# Minibinder design review: the LeuA allosteric domain

The target was the allosteric (dimerisation) domain-containing protein of 2-isopropylmalate synthase LeuA, from the Terrabacteria group.

Target sequence: MGAARLRVNRLKVEREGGRVRVDVELSHNGQTTLGHGESAEGQQPTVLAAAAATVAALNEFLPAPWRLRCDAAVTQSVAQRDTVIVELQLRSEEVEERLVGSAVADRIPEEAAVRAVLNAAERRTTPLL

Starting binder sequence: QKRKLELDYSYSDPNGPTLTEALKKAEDYYLKNFPDFELASWENAEVIKLNIYIETTDDGGTNYQYDITLILEVDDDDDDDDDDD

Computed backbone of the complex, before any changes:
Amino acid sequence: MGAARLRVNRLKVEREGGRVRVDVELSHNGQTTLGHGESAEGQQPTVLAAAAATVAALNEFLPAPWRLRCDAAVTQSVAQRDTVIVELQLRSEEVEERLVGSAVADRIPEEAAVRAVLNAAERRTTPLL
Amino acid sequence: QKRKLELDYSYSDPNGPTLTEALKKAEDYYLKNFPDFELASWENAEVIKLNIYIETTDDGGTNYQYDITLILEVDDDDDDDDDDD
Repeated sequence: MGAARLRVNRLKVEREGGRVRVDVELSHNGQTTLGHGESAEGQQPTVLAAAAATVAALNEFLPAPWRLRCDAAVTQSVAQRDTVIVELQLRSEEVEERLVGSAVADRIPEEAAVRAVLNAAERRTTPLL
Repeated sequence: QKRKLELDYSYSDPNGPTLTEALKKAEDYYLKNFPDFELASWENAEVIKLNIYIETTDDGGTNYQYDITLILEVDDDDDDDDDDD
């Protein structure tokens, strides 16, 4: 049984009426999960909606009692490049671990937010899948 | 004198353009195919709907699709610019 990686099948970002809605579809071993996140423009960064959507989709793969939470998602300019940085918490009954991930936002910051969440979570969540 | 137009534009690219690049493609398309849009204020275009779809293709590549809805202002102060003389 070879190592299967989580894949991003689809990312949808919809901006309409001052709201941003993000849907993320992840797949692993032929199964898919969906996650949704929203933000109001001007109140929270759109990358937070994308990070939350990704965490929601990931959580559907995790067995109890494991659960991720997205605590922060920001875009930071470093050396003329935008980087999305996320902070997650991974919990079980008695364990709480902070995870940090990043991805360069070469194109769409929401895509980078998805990759940053996977970067933060992959090493710790892959054994649980 | 000014009126607003709503435009839709869809764009697919395996290379994943930025939103700015996609908007430039929309502008170029409309200016080439609809000369009346020379009067539009493209620098003030408002994006009112943006759908970005990123899908993995069967060959392992990636496809980006933008579906964009814009509001443009068009200045038509010259109501008689088609008068002969």

All structures and binding effects described here were predicted by computation, not measured in a laboratory.

## Round 1: Y53D and Y66F

The Y53D/Y66F variant was predicted to bind far more tightly than the starting design and became the baseline. On binder strand 2, D53 kept the tyrosine's packing against target K12 and replaced E55 in a salt bridge to target R10. Binder K49 gained a bridge to target E16, while F66 on strand 3 still rested against target I108. An acid plausibly suited the basic R10 and K12, though neither substitution was tested alone.

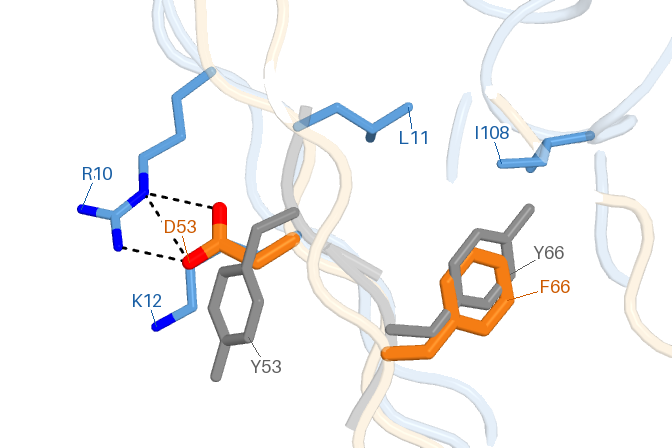
Y53D and Y66F near target R10, K12 and I108, with old side chains gray, new ones orange and target residues blue. Throughout, dashed lines are the polar contacts of just the one model drawn; only those that persist from model to model count as bonds in the text.

## Round 2: T18A, E21Y and F66L

The computed verdict on T18A, E21Y and F66L was reduced binding, so the baseline stood. Loop residue A18 only grazed target R107, where threonine had packed, and Y21 in helix 1 gave up glutamate's salt bridge to that arginine. L66 lost target I108, and binder Y64 lost target E111. New packing elsewhere apparently did not compensate.

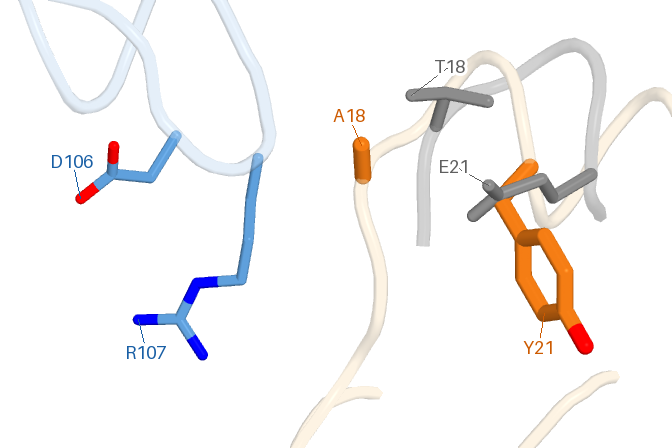
T18A and E21Y near target D106 and R107.

## Round 3: P17L and F37V

With P17L and F37V in place, the binder was expected to bind far worse, and both were dropped. Loop residue 17 went from marginal target contact to nothing steady, and helix 2 residue 37 had no steady contact either way. Yet binder I54 lost its packing on target L11 and E111, and K49 its salt bridge, suggesting an indirect effect through the fold.

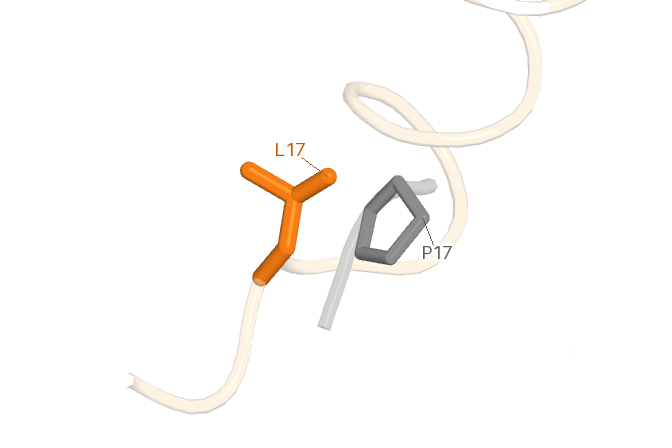
P17L, with the old binder laid onto the new pose and no target residue close enough to draw.

## Round 4: E21Y, K49H and I54H

Introducing E21Y, K49H and I54H sharply lowered predicted affinity, leaving the baseline unchanged. No reliable pose emerged, so the new contacts were unknown. The substitutions removed the charges that had paired with target R107 and E16, and put a polar ring where isoleucine had packed on target L11. Any of these could have contributed.

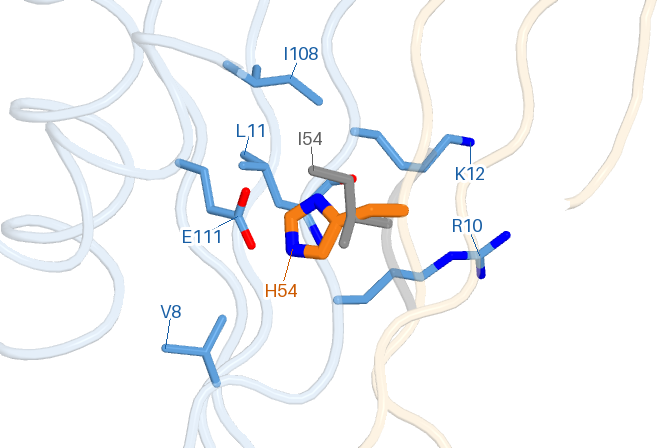
I54H laid onto the earlier design's pose, near target V8, L11, I108 and E111.

## Round 5: L50V and I54T

When the binder took on L50V and I54T, its modelled engagement was impaired, and neither was kept. Both strand 2 residues retained their backbone hydrogen bonds, to target R15 and L11 respectively, but the smaller side chains stopped packing. T54 added a hydrogen bond to the target L11 backbone, which seemingly could not make up for the lost packing.

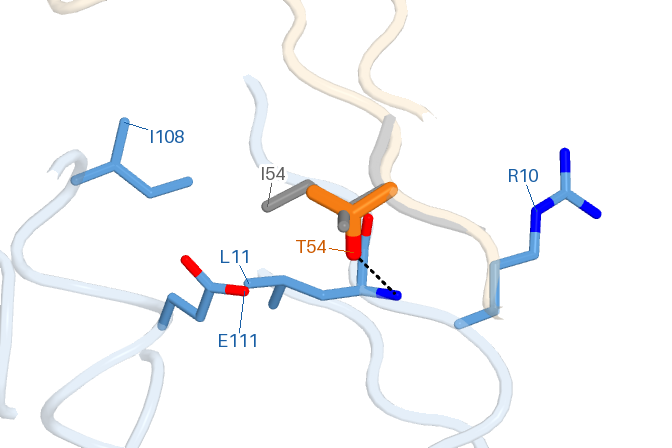
I54T near target L11, I108 and E111.

## Round 6: P17L, N51I and D78I

The P17L/N51I/D78I variant was predicted to bind more tightly and became the baseline. On strand 2, asparagine had packed only on target E14, whereas I51 also reached target K12, plausibly covering the nonpolar stems of both. Binder E55 regained its bridge to target R10. L17 remained marginal and I78 in helix 3 made no steady contact, so N51I was the likeliest, but unproven, contributor.

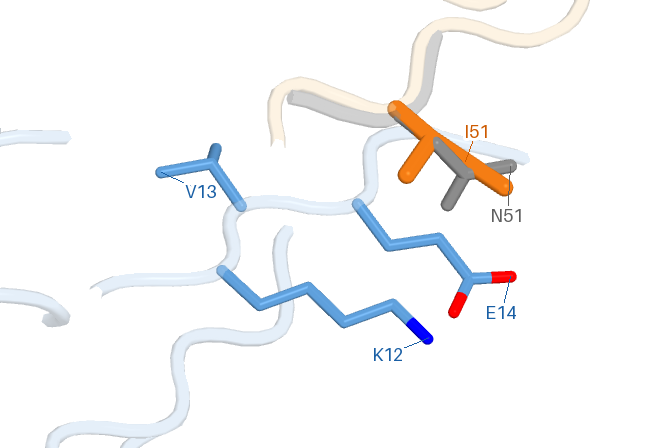
N51I near target K12, V13 and E14.

## Round 7: I48Y and T56I

The computed verdict on I48Y and T56I was greatly reduced binding, and the pair was discarded. On strand 2, residue 48 only brushed target R15 to G17, before and after. I56 exchanged threonine's hydrogen bond to the target V8 backbone for packing on V8. Binder I52 lost target I108 and E55 lost target R10, but the contacts did not reveal which substitution was responsible.

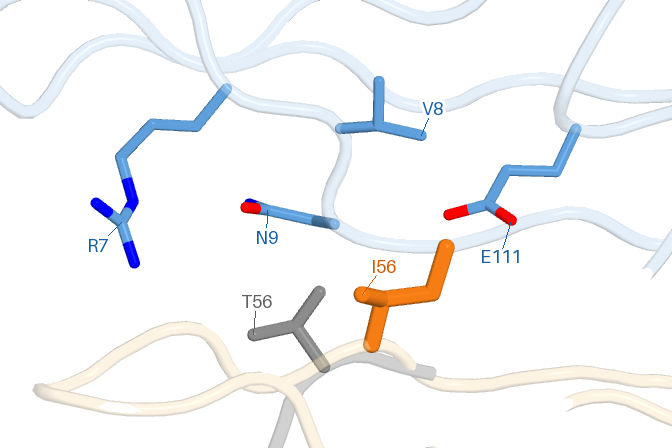
T56I near target R7, V8 and N9.

## Round 8: K49W and T56N

With K49W and T56N in place, the binder was expected to bind worse, so the baseline held. W49 packed on target E16 and hydrogen-bonded to target E14, but could not form lysine's salt bridge. N56 preserved threonine's hydrogen bonds, while binder E55 lost target R10. The missing charge pairs offered a possible explanation.

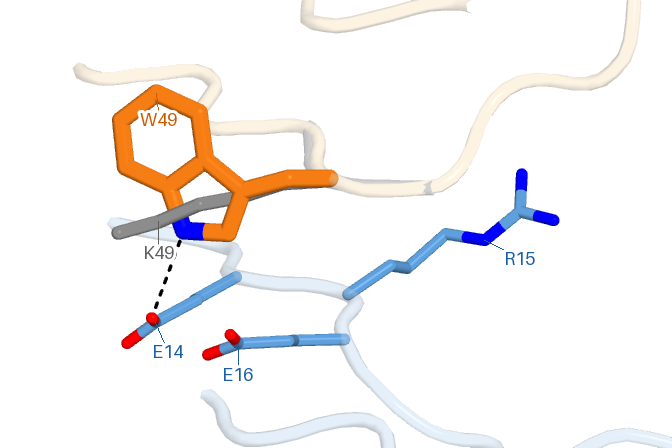
K49W near target E14, R15 and E16.

## Round 9: G16W and L17R

Introducing G16W and L17R lowered predicted affinity substantially, and neither was retained. In the binder loop, W16 packed on target V8, L11 and E111, which glycine had not, but binder I54 lost L11 and T18 lost target R107. The bulky ring may have displaced existing packing. Binder R17 only skimmed the like-charged target R107.

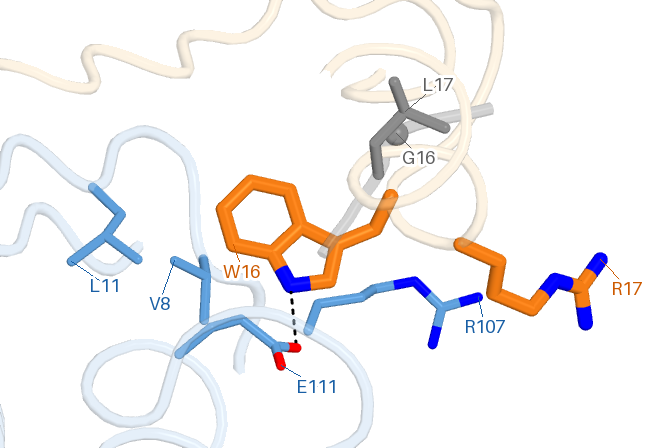
G16W and L17R near target V8, L11, R107 and E111, with the old binder laid onto the new pose.

## Round 10: T18Y and K49D

Once the binder took on T18Y and K49D, its modelled engagement was severely impaired, and the baseline stayed. The complex could not be placed with confidence. Aspartate might have repelled target E16, formerly lysine's partner, and tyrosine might have crowded target R107, where threonine had packed.

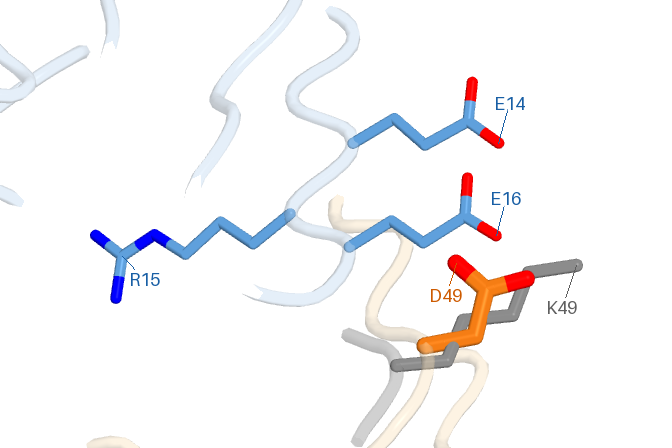
K49D near target E14, R15 and E16.

## Round 11: I54V and Y64V

The I54V/Y64V variant was predicted to bind far less tightly and was set aside. V54 kept its backbone pairing but no longer packed on target L11, I108 or E111. On strand 3, Y64 had packed on I108 and E111 and hydrogen-bonded to E111, whereas V64 touched only target R107. Both valines appeared too short for this patch.

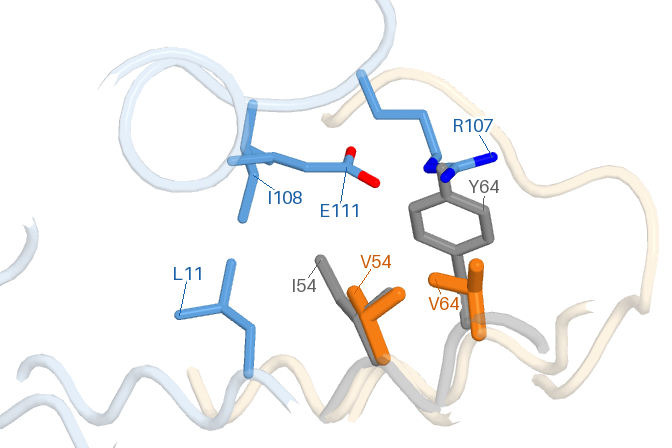
I54V and Y64V near target L11, R107, I108 and E111.

## Round 12: Y11F and T56I

The computed verdict on Y11F and T56I was improved binding, making this the baseline. Binder residue 11, on strand 1, had no steady target contact in either form. I56 again traded a hydrogen bond for nonpolar packing on target V8 and kept its backbone pairing with target N9, while binder E55 lost its salt bridge. The contrast with round 7 suggested that I48Y had been the liability there, though T56I was never isolated.

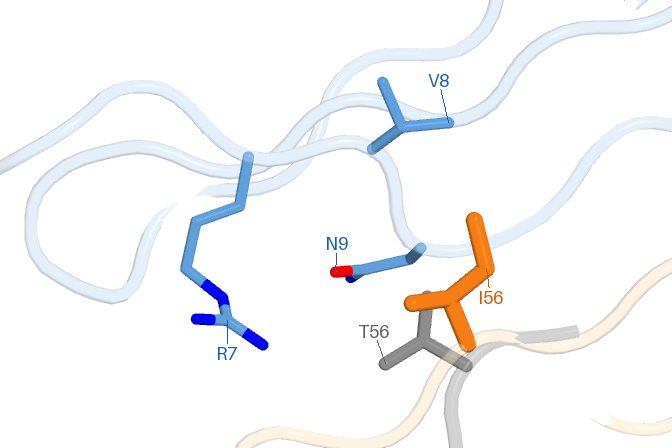
T56I near target R7, V8 and N9.

## Round 13: I54V and Y64T

With I54V and Y64T in place, the binder was expected to bind much worse, and the baseline remained. V54 again lost packing on target L11. T64 gave up tyrosine's contacts with target I108 and E111 and barely reached target R107. As in round 11, reach seemed to matter, since a hydroxyl on a short side chain did not recover the hydrogen bond.

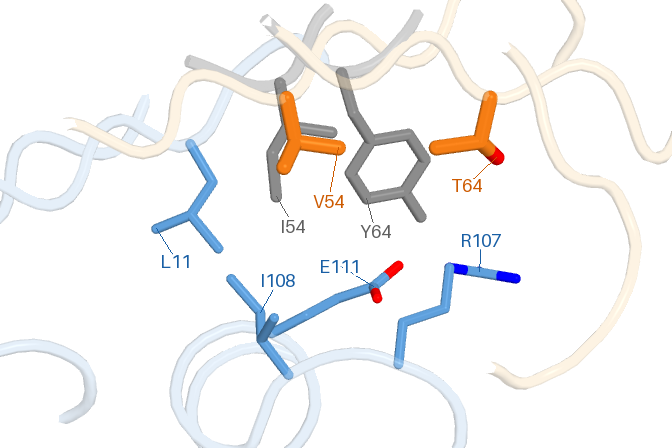
I54V and Y64T near target L11, R107, I108 and E111.

## Round 14: L17S and E55Q

Introducing L17S and E55Q lowered predicted affinity, so both were dropped. Loop residue 17 stayed peripheral, and Q55 on strand 2 packed on target R10, which glutamate had only grazed. Binder Y64 gained a hydrogen bond to target R107, but both it and I52 lost target I108, perhaps the costlier change.

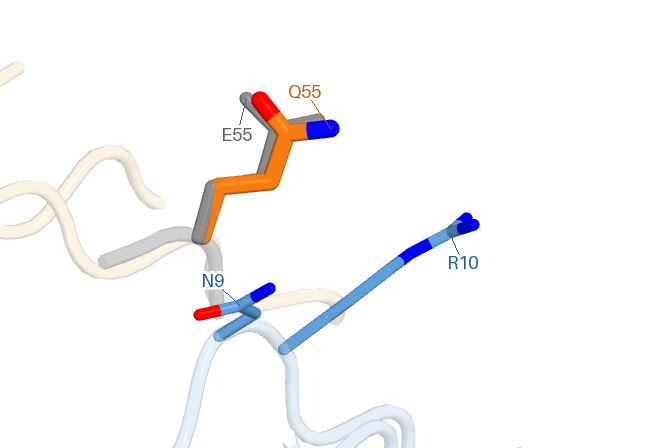
E55Q near target N9 and R10.

## Round 15: D58E and D79A

When the binder took on D58E and D79A, its modelled engagement was roughly preserved, and the baseline was kept. Loop residue E58 packed on target R7 in place of aspartate's salt bridge and backbone hydrogen bond, suggesting some latitude there. Residue 79, in helix 3, never made steady target contact.

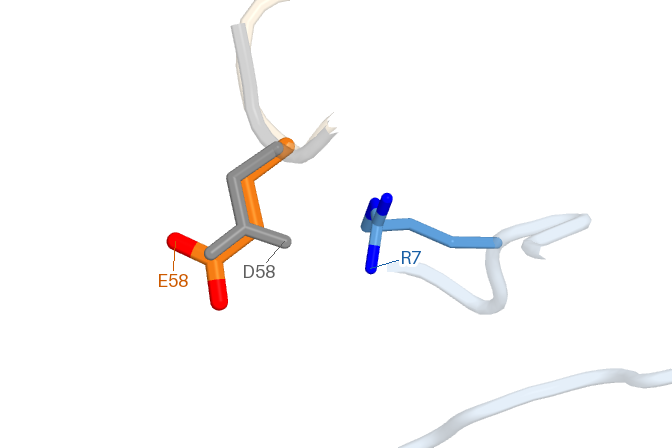
D58E near target R7.

## Round 16: D36I and T57D

The D36I/T57D variant was predicted to bind about as tightly as the baseline and did not replace it. Residue 36, in helix 2, had no steady target contact either way. At the end of strand 2, D57 kept threonine's hydrogen bond to target R7, a backbone interaction that presumably depended little on the side chain.

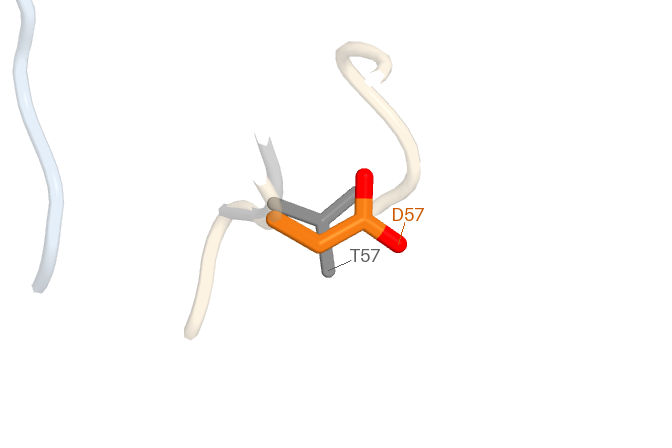
T57D, with no target residue close enough to draw.

## Round 17: E55S and D58S

The computed verdict on E55S and D58S was reduced binding, and neither was adopted. Residue 55 stayed marginal beside target N9 and R10, while S58 lost aspartate's salt bridge and backbone hydrogen bond to target R7. Binder I52 also lost target I108. New contacts from binder T18, L19 and K49 apparently fell short of offsetting this.

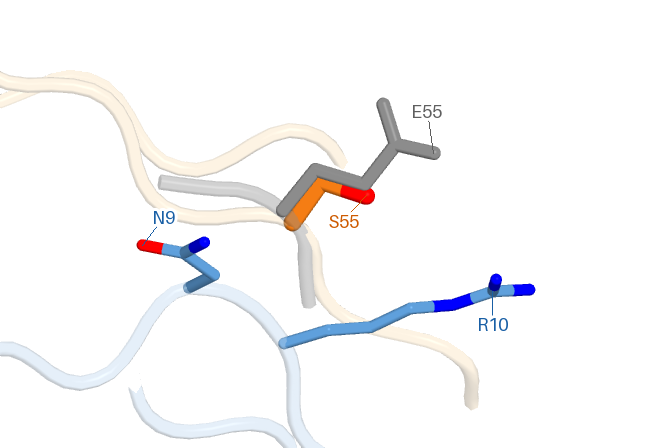
E55S near target N9 and R10.

## Round 18: L50K and D53E

With L50K and D53E in place, the binder was expected to bind far worse, so the baseline stood. K50 kept its backbone pairing with target R15 but lost leucine's packing and brought a like charge near that arginine. E53 still bridged to target R10 but no longer packed on target K12. Binder E55 regained its bridge to R10, which was evidently not enough.

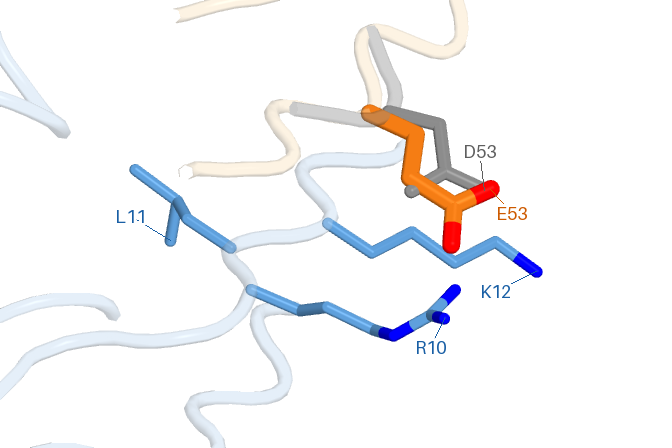
D53E near target R10, L11 and K12.

## The final design

The best design came from round 12 and carried Y11F, P17L, N51I, Y53D, T56I, Y66F and D78I. It was predicted to bind far better than the start, with a confidently modelled interface.

Final binder sequence: QKRKLELDYSFSDPNGLTLTEALKKAEDYYLKNFPDFELASWENAEVIKLIIDIEITDDGGTNYQFDITLILEVDDDIDDDDDDD

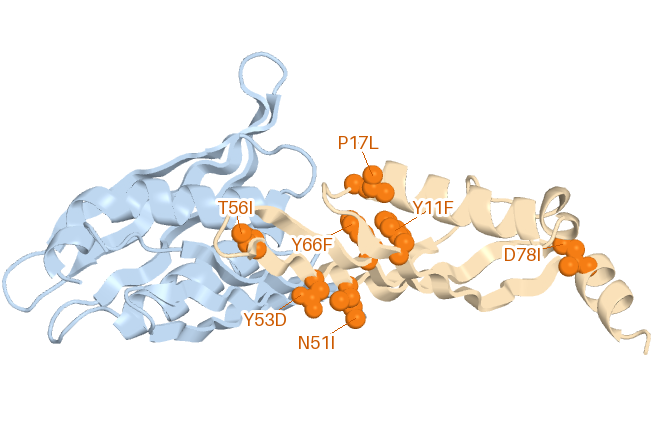
The final complex, with the target pale blue, the binder pale orange and side chains that differ from the start as orange spheres.

## What the target wanted

The predictions favored backbone pairing between binder strand 2 and the target strand from R7 to E16, reinforced by nonpolar side chains. Binder L50 lay on target R15, I51 on K12 and E14, I52 on I108, I54 on L11 and I56 on V8. Binder Y64 supplied a long aromatic side chain that covered target I108 and hydrogen-bonded to E111.

Complementary charges were also favored: lysine at binder 49 for target E16, aspartate at 53 for R10, and an acid at 58 for R7. Small loop residues, binder G16 and T18, met target R107.

Variants that shortened binder 50, 54 or 64, put lysine at 50, replaced K49, or added bulk at 16, 18 or 48 all fared worse in the predictions. Because substitutions always came in groups, these preferences remained inferences about individual positions.